The target was a post-SET domain-containing protein from the alga Klebsormidium nitens, and the binder was a nanobody, a small single-domain antibody. Every structure, and every statement about binding made here, came from computation; nothing was measured at the bench. Residues are numbered sequentially along each chain as shown.

Target sequence: MAQADGTASSYVIDWSRNEQRDPGYEGLNPDVWIAESKQFPGEKELVVKAPIPKGAVVFTGHYLRERKGTIVTADELLSWPVEKREEFMHWTVQISDFEFQAATVREDGVPEDFAAFMNHSCDPTIWFLPDDWTMVARRDLKVGDAILLDYATAANSSPIVYLSNIKDMPCLCETKRCRRLLKGTDYLKKELWDLYGAHWSPSVYQMWKRDGIAPPQGEGVEPLDA
Starting binder sequence: QVQLVESGGGLVQAGGSLRLSCAASGSTFGFLQMGWYRQAPGKQRDFLAVINVRGVTYYADSVKGRFTISRDNAKNTAYLQMNSLKVEDTAVYYCAAWPASLPFIPYWGQGTQVTVSS

Predicted structure:
Amino acid sequence: MAQADGTASSYVIDWSRNEQRDPGYEGLNPDVWIAESKQFPGEKELVVKAPIPKGAVVFTGHYLRERKGTIVTADELLSWPVEKREEFMHWTVQISDFEFQAATVREDGVPEDFAAFMNHSCDPTIWFLPDDWTMVARRDLKVGDAILLDYATAANSSPIVYLSNIKDMPCLCETKRCRRLLKGTDYLKKELWDLYGAHWSPSVYQMWKRDGIAPPQGEGVEPLDA
Amino acid sequence: QVQLVESGGGLVQAGGSLRLSCAASGSTFGFLQMGWYRQAPGKQRDFLAVINVRGVTYYADSVKGRFTISRDNAKNTAYLQMNSLKVEDTAVYYCAAWPASLPFIPYWGQGTQVTVSS
Repeated sequence: MAQADGTASSYVIDWSRNEQRDPGYEGLNPDVWIAESKQFPGEKELVVKAPIPKGAVVFTGHYLRERKGTIVTADELLSWPVEKREEFMHWTVQISDFEFQAATVREDGVPEDFAAFMNHSCDPTIWFLPDDWTMVARRDLKVGDAILLDYATAANSSPIVYLSNIKDMPCLCETKRCRRLLKGTDYLKKELWDLYGAHWSPSVYQMWKRDGIAPPQGEGVEPLDA
Repeated sequence: QVQLVESGGGLVQAGGSLRLSCAASGSTFGFLQMGWYRQAPGKQRDFLAVINVRGVTYYADSVKGRFTISRDNAKNTAYLQMNSLKVEDTAVYYCAAWPASLPFIPYWGQGTQVTVSS
């Protein structure tokens, strides 16, 4: 349990600081910023600019909770030519067991919701609160740490399997927990249930309910790189 | 606009070799990884090989030991050396490239036909 125990200072997020930066940062912790990736020149990522303790909010999830993007159903997507489906899916999050939400992209190709710059890791630094779009720090985050999510916990690997031309998505994140292939069935793997406990998105909870599967419980474990 | 252009496909006899190339251009994003898939008629695209920006690779079991992926980061180009080709390797071969900010859905090339004759 990542609770302050009387030796740590209080951590309070001043959300008004977001009024001083690009509207794309809405809902992101004010200590989280877009930066050029140190590992992959020319690439952007979200990084921590001041320490964020374990359990603190990183992203409120407002864009997803408030359904602010364009929403299409799985049936509608399947009625499109495959190339059109794949184009739509580039900036898309699954928001229920059958609905997909795409962010609006600016003319320069940048998503209007900067949370879209959260990259995948098989050993992520953040995760969802149970059955909630709110995302919190999975461990204490230090200046320079990247904001990384396991896309399986957001259900993003499931629609690739049946809505695109690809069978499996490769991953070379180079963490010790790297799965090598991300699969649409990852939300069913006991290894990941043990790893993440109850920390999965509302979409995955709906997929388990559709499948007649009781959600995993428990606190999960911290990333190995802590 | 991102473009991936494959080359090097064609007709080859079983047991032969081909080298495919995929040149990426027009990107405002770096590519985390580049890879190759193939698609037989009526099937989904099957994963073959992937290489990240540091040269780490992963291969599907069906091609491991016969196919080798490499990349030239300065040219933004990936290669697939295919040796000991079999008739069942006949397919359209697609290059894929994943930007770091969206490693979920790749950009695709238009595909290049590889036909292996007995």

In the starting model, the nanobody lay across a loop-rich face of the target. Its framework residues Tyr37, Arg45, Phe47 and Trp108 met the target's 165–181 stretch. Tyr37 packed on target Ile166 and hydrogen bonded to the backbone of Asp168, while Phe47 covered Pro170 and Leu181. From CDR2, Val50 packed on target Pro170 and Leu172, Asn52 and Arg54 engaged Glu174, and Tyr58 lay on Arg180 and Leu181. In CDR3, Trp98 packed on target Met169 and Pro170, Leu102 on His90, and Pro103 on Tyr151. This design served as the first template.

The first round combined two replacements, F31Y in CDR1 and A100D in CDR3. Relative to the template, the pair was predicted to make an equivalent binder of the target, so the template stayed. Both original side chains had only grazed target Glu43. Tyr31 now packed on target Pro41, while Asp100 packed against Glu43, an acid beside an acid. That repulsion may have offset the added contact.

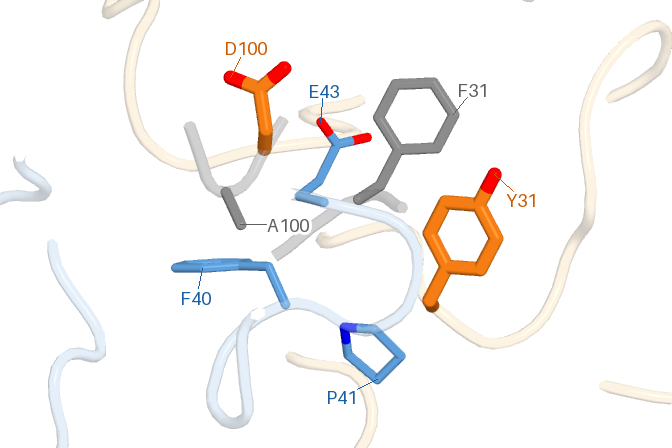
F31Y and A100D near target Phe40, Pro41 and Glu43, with the old side chains in gray, the new ones in orange and the target's residues in blue. Only one of the repeated predictions is pictured each time, with dashes for its possible hydrogen bonds; only those that persist from model to model count as bonds in the text.

The next round made a single CDR3 replacement, I105R. On a quick pass it seemed binding-neutral by prediction, and the template was kept. Ile105 had made only slight contact with target Glu86; Arg105 packed on His90 instead. Nearby, binder Ser101 gained packing on target Asn119, while Arg45 lost its packing on Asn165. The gains and losses probably balanced.

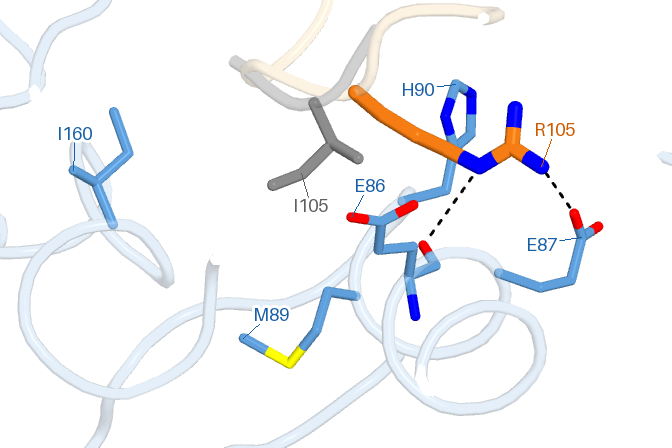
I105R beside target Glu86, Glu87, Met89, His90 and Ile160.

I105S followed at the same position. Applied to this binder, it was predicted to be neutral for binding the target, and the template did not change. Ser105 packed on target His90, and the backbone at 105 hydrogen bonded to the same residue. Binder Leu102, however, lost its own packing on His90, so one contact may simply have stood in for another.

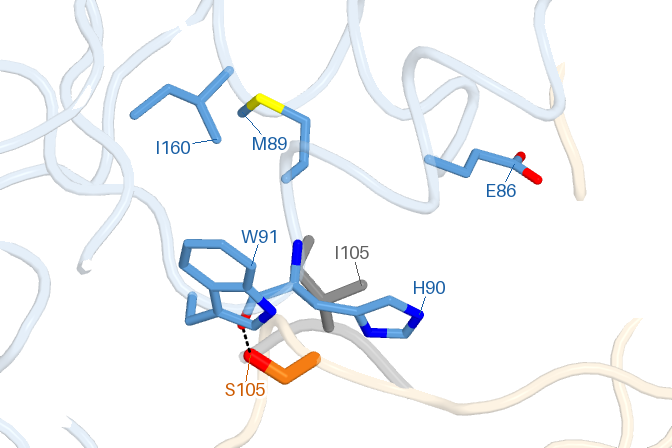
I105S beside target Glu86, Met89, His90, Trp91 and Ile160.

Two CDR2 replacements, R54W and Y58F, were then made together. When introduced into this binder, they were predicted to have no effect on binding, and the template remained. Arg54 had formed a salt bridge with target Glu174. Trp54 gave that up, packing on Pro41 and hydrogen bonding to the backbone of Gln39. Phe58 packed on target Arg180 and Leu181 just as Tyr58 had, which suggests that the aromatic ring mattered more there than the hydroxyl.

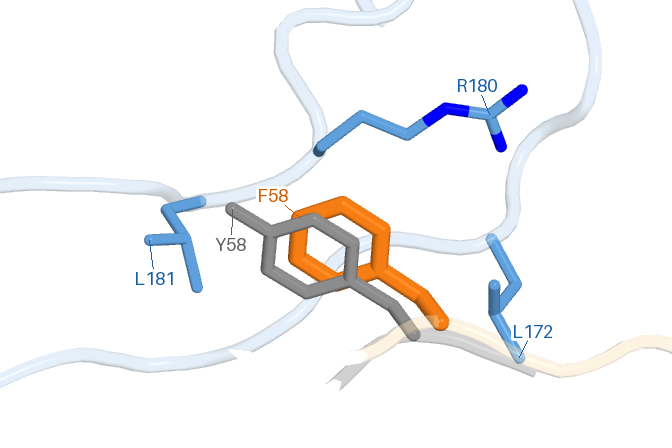
Y58F against target Leu172, Arg180 and Leu181.

Position 105 was revisited with I105M. Relative to the template, this was predicted to be an equivalent binder of the target, and it was not carried forward. The longer Met105 packed on target Glu86, Met89 and His90, and its backbone hydrogen bonded to His90. In exchange, binder Leu102 lost His90 and Pro103 lost Tyr151. The fuller contact at 105 was probably paid for by its neighbors.

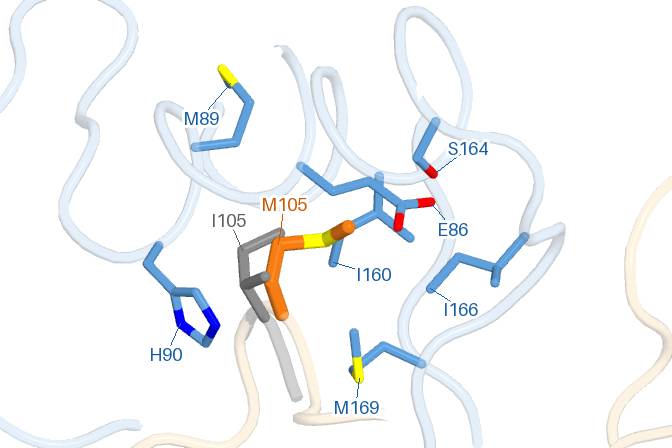
I105M with target Glu86, Met89, His90, Ile160, Ser164, Ile166 and Met169.

The following round replaced a neighboring CDR3 residue, L102R. A quick pass suggested that it helped binding, a plain predicted gain, and L102R became part of the template. Leu102 had packed on target His90. Arg102 packed on Trp91 and hydrogen bonded to Asn119, while binder Ser101 also gained Asn119 and Pro103 gained Leu182. A long, polar, charged side chain probably suited this mixed surface better than leucine, which cannot hydrogen bond through its side chain.

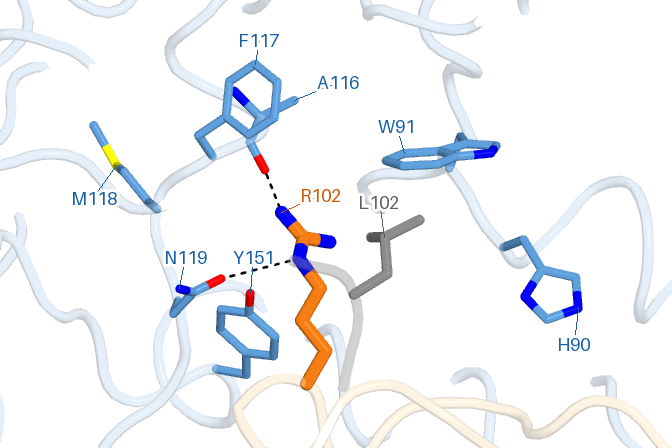
L102R among target His90, Trp91, Ala116, Phe117, Met118, Asn119 and Tyr151.

With Arg102 in place, S101G and P106L were introduced together in CDR3. Applied to this binder, the pair was predicted to be beneficial for binding the target, again a plain gain, and both replacements were carried forward. Ser101 had packed on target Phe40 and Asn119, with side-chain hydrogen bonds to Glu43 and Asn119. Gly101 lost those but kept its backbone hydrogen bond to Glu43 and added a backbone-to-backbone one with His120. Leu106 packed on target Met169, as Pro106 had. Binder Arg102 also gained a hydrogen bond to Tyr151. The contacts do not show how the benefit divided between the two.

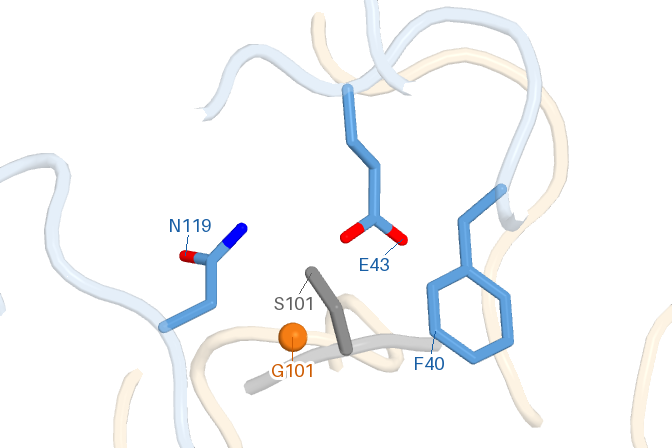
S101G beside target Phe40, Glu43 and Asn119.

The next replacement was P103V, also in CDR3. When introduced into this binder, it was predicted to impair binding to the target, and the template stood. Pro103 had packed on target Met169; Val103 packed on His120, Tyr151 and Leu182 instead. Local contact therefore increased, yet binder Arg102 lost its hydrogen bond to Tyr151 and Phe104 lost Asn156. Those losses nearby may explain the decline better than anything at 103 itself.

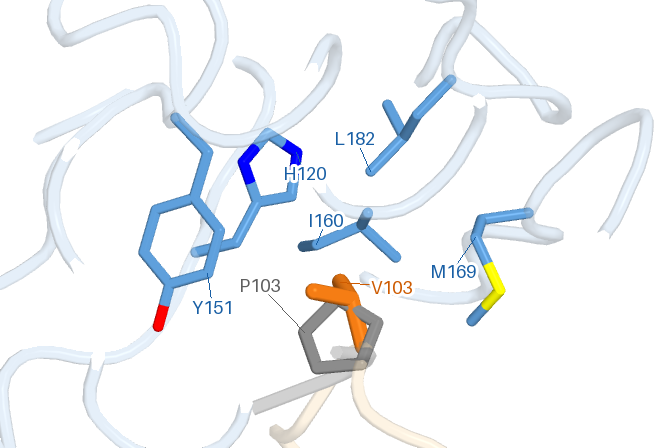
P103V with target His120, Tyr151, Ile160, Met169 and Leu182.

F31Y was then tried alone in CDR1. Relative to the template, it was predicted to make an equivalent binder of the target, and the template was unchanged. Phe31 had only skimmed target Pro41 and Glu43, and Tyr31 did the same. An added hydroxyl probably counts for little where the side chain makes so little contact.

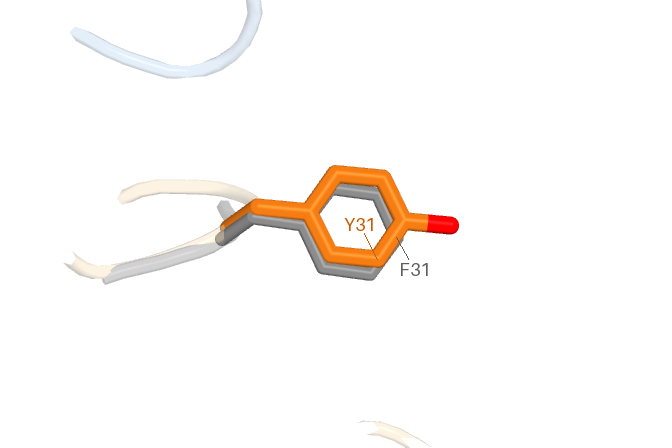
F31Y, with no target residue close enough to be drawn.

F31I in CDR1 was paired with V50F in CDR2. On a quick pass, the combination seemed to hurt binding badly, by prediction, and it was dropped. Ile31 packed on target Pro41, and Phe50 still packed on Pro170 and Leu172, as Val50 had. Elsewhere, binder Trp98 lost its packing on Met169, and Arg102 lost hydrogen bonds to Tyr151 and the backbone of His90. The bulk of Phe50 may have disturbed the fit, but the pair does not isolate it.

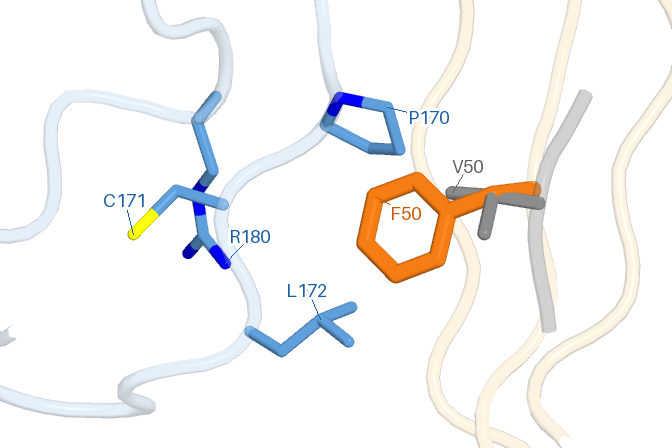
V50F against target Pro170, Cys171, Leu172 and Arg180.

N52V in CDR2 came together with R102I in CDR3. Applied to this binder, the pair was predicted to be strongly detrimental to binding the target, so the template was retained. Asn52 had packed on target Leu172 and hydrogen bonded to Glu174. Arg102 had packed on Trp91 and hydrogen bonded to Tyr151 and to the backbones of His90 and Ala116. The model did not settle on a reliable placement for the changed binder, so no new contacts can be read. Neither valine nor isoleucine can replace those side-chain hydrogen bonds, a likely part of the loss.

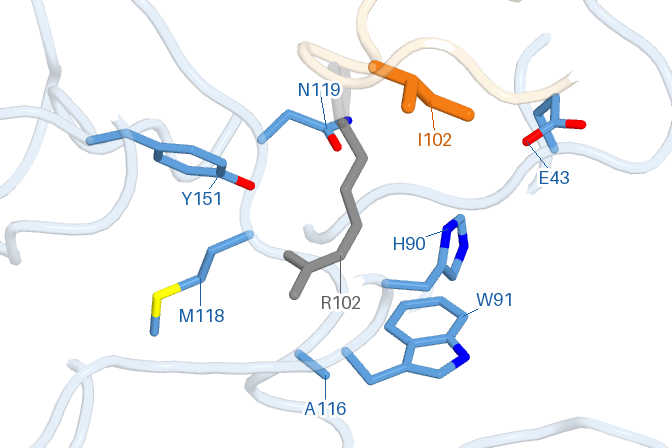
R102I near target Glu43, His90, Trp91, Ala116, Met118, Asn119 and Tyr151.

Q33A in CDR1 was next joined with I105R in CDR3. When introduced into this binder, the two were predicted to improve binding to the target, a plain gain, and both entered the template. Gln33 had packed on target Leu172, which Ala33 scarcely reached. Ile105 had packed on His90 and Trp91; Arg105 packed on His90 and hydrogen bonded to the backbones of Met89 and Thr92. Those new bonds may have outweighed the ones that binder Arg102 lost to the backbones of His90 and Ala116. I105R alone had been neutral in the starting design, but its surroundings had since changed, and Q33A may have contributed.

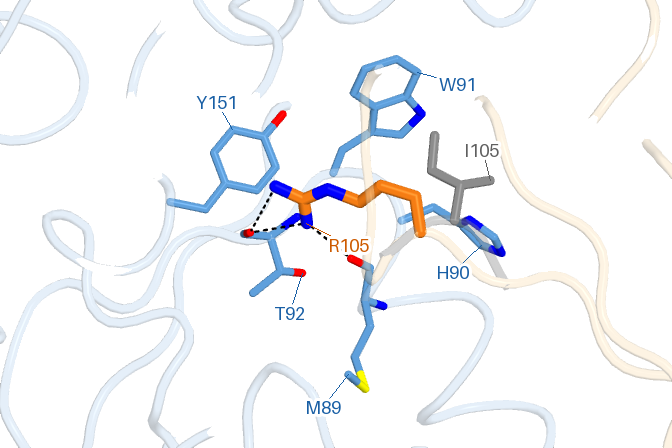
I105R with target Met89, His90, Trp91, Thr92 and Tyr151.

N52S in CDR2 was combined with F104P in CDR3. Relative to the template, the pair was predicted to make a much poorer binder of the target, and it was not kept. Residue 52 made only slight contact with target Leu172 and Glu174 both before and after. Phe104 had packed on Asn156, Met169 and Leu182, whereas Pro104 offered only glancing contact with Met89, His90 and Met169. Losing a large aromatic side chain probably left this area poorly filled, though N52S cannot be excluded as a contributor.

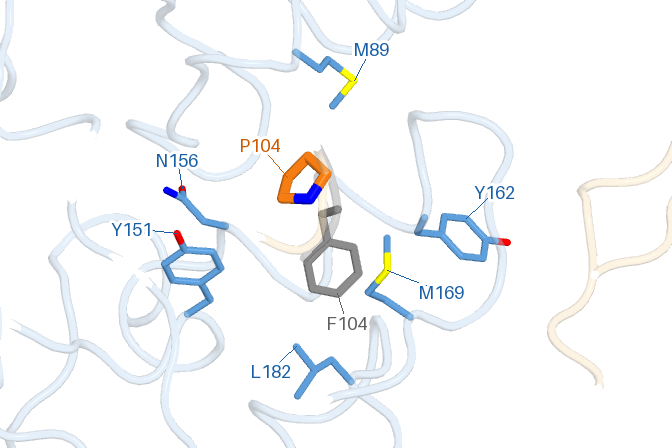
F104P near target Met89, Tyr151, Asn156, Tyr162, Met169 and Leu182.

Two CDR3 replacements, R102L and L106R, formed the next round. A quick pass indicated severe predicted harm to binding, and the template held. Leu102 still packed on target Trp91, as Arg102 had. Arg106 kept the backbone hydrogen bond to His90 and the packing on Met169, and even added a salt bridge with Glu86. Binder Arg105, however, lost its hydrogen bonds to the backbones of Met89 and Thr92. Crowding a second arginine beside it may have contributed, but the separate effects remain unknown.

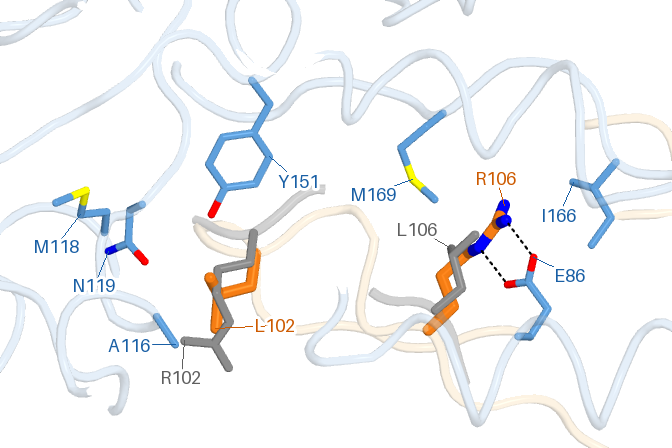
R102L and L106R with target Glu86, Ala116, Met118, Asn119, Tyr151, Ile166 and Met169.

A100G and P103N, both in CDR3, were introduced together. Applied to this binder, they were predicted to be strongly detrimental to binding the target, and the template was unchanged. Ala100 had packed on target Phe40 and Leu172, with a backbone hydrogen bond to Glu43; Gly100 only brushed Phe40 and Glu43. Pro103 had packed on His120, Tyr151, Met169 and Leu182, whereas Asn103 packed on His90 alone. Less nonpolar surface at both positions probably weakened the fit.

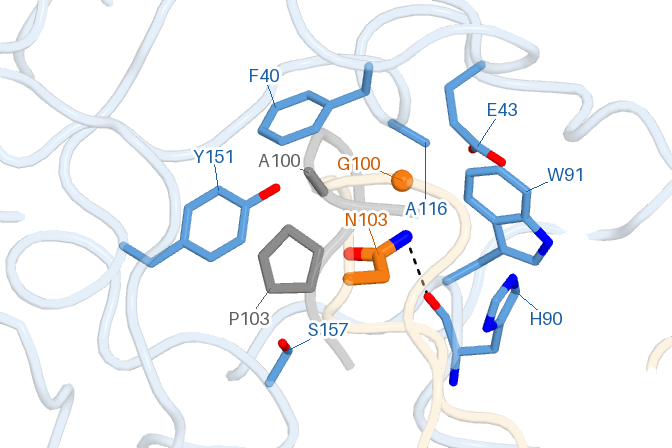
A100G and P103N near target Phe40, Glu43, His90, Trp91, Ala116, Tyr151 and Ser157, with the old binder laid onto the new pose.

Y58D in CDR2 was paired with G101D in CDR3. When introduced into this binder, they were predicted to impair binding to the target severely, and neither was carried forward. Tyr58 had packed on target Arg180, and Asp58 formed a salt bridge with it. Asp101 packed on Phe40 and Asn119 and hydrogen bonded to Asn119, but it sat near the like-charged Glu45, and the backbone hydrogen bond from 101 to Glu43 was lost. Placing an acid in this acidic neighborhood was probably unfavorable, although the pair leaves the blame unassigned.

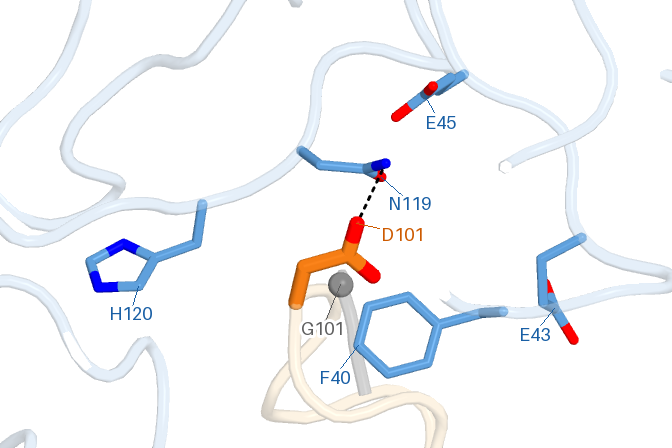
G101D among target Phe40, Glu43, Glu45, Asn119 and His120.

P99H changed another CDR3 residue. Relative to the template, it was predicted to make an equivalent binder of the target, and the template was kept. His99 packed on target Glu43, as Pro99 had. Binder Trp108 gained a hydrogen bond to Glu86, while Phe104 lost its packing on Asn156. The preserved contact at 99 may explain why little changed.

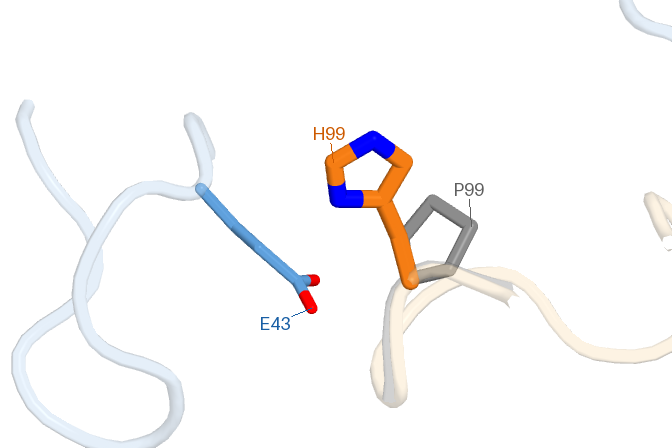
P99H beside target Glu43.

The best design overall was therefore the template from the Q33A and I105R round. It carried Q33A, S101G, L102R, I105R and P106L, and was predicted to bind far better than the starting design.

Final binder sequence: QVQLVESGGGLVQAGGSLRLSCAASGSTFGFLAMGWYRQAPGKQRDFLAVINVRGVTYYADSVKGRFTISRDNAKNTAYLQMNSLKVEDTAVYYCAAWPAGRPFRLYWGQGTQVTVSS

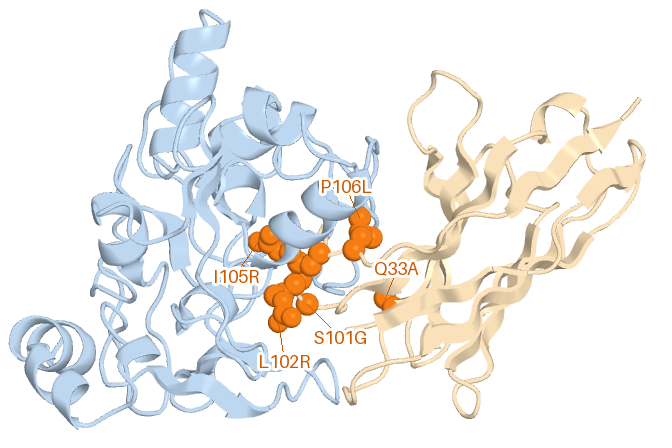
The whole final complex, with the target in pale blue, the binder in pale orange and the side chains that differ from the start as orange spheres.

For this target, the predictions favor a CDR3 that combines nonpolar packing with well-placed arginines. Position 102 gives the clearest lesson: arginine alone improved on leucine, and later returns to a nonpolar residue fared badly, though always with a second change. Arginine at 105 reached the target's backbone at Met89 and Thr92 in the best design, but its gain was shared with Q33A, and in the starting design this position tolerated several side chains.

Around these arginines, the predictions favor proline at 103, where valine alone was worse and asparagine failed in a pair. They also lean toward a large aromatic residue at 104, leucine at 106 and small residues at 100 and 101, where backbone hydrogen bonds meet target Glu43. Evidence for these four came only from combined changes. Acids near Glu43 and Glu45 are best avoided, particularly at 101, although aspartate at 100 was tolerated in the starting design.

In CDR2, the predictions tentatively favor a compact nonpolar residue at 50 and an aromatic one at 58, facing target Pro170 and Arg180. The salt bridge from Arg54 to Glu174 appeared replaceable, at least in the starting design. Framework residues Tyr37 and Phe47 supplied steady contacts but were never varied, so their importance remains untested. Positions 31 and 99 each accepted a single change without a predicted cost. Finally, added contacts were not enough by themselves: new packing or a new salt bridge sometimes accompanied a poorer prediction, so a replacement is best judged with its neighbors.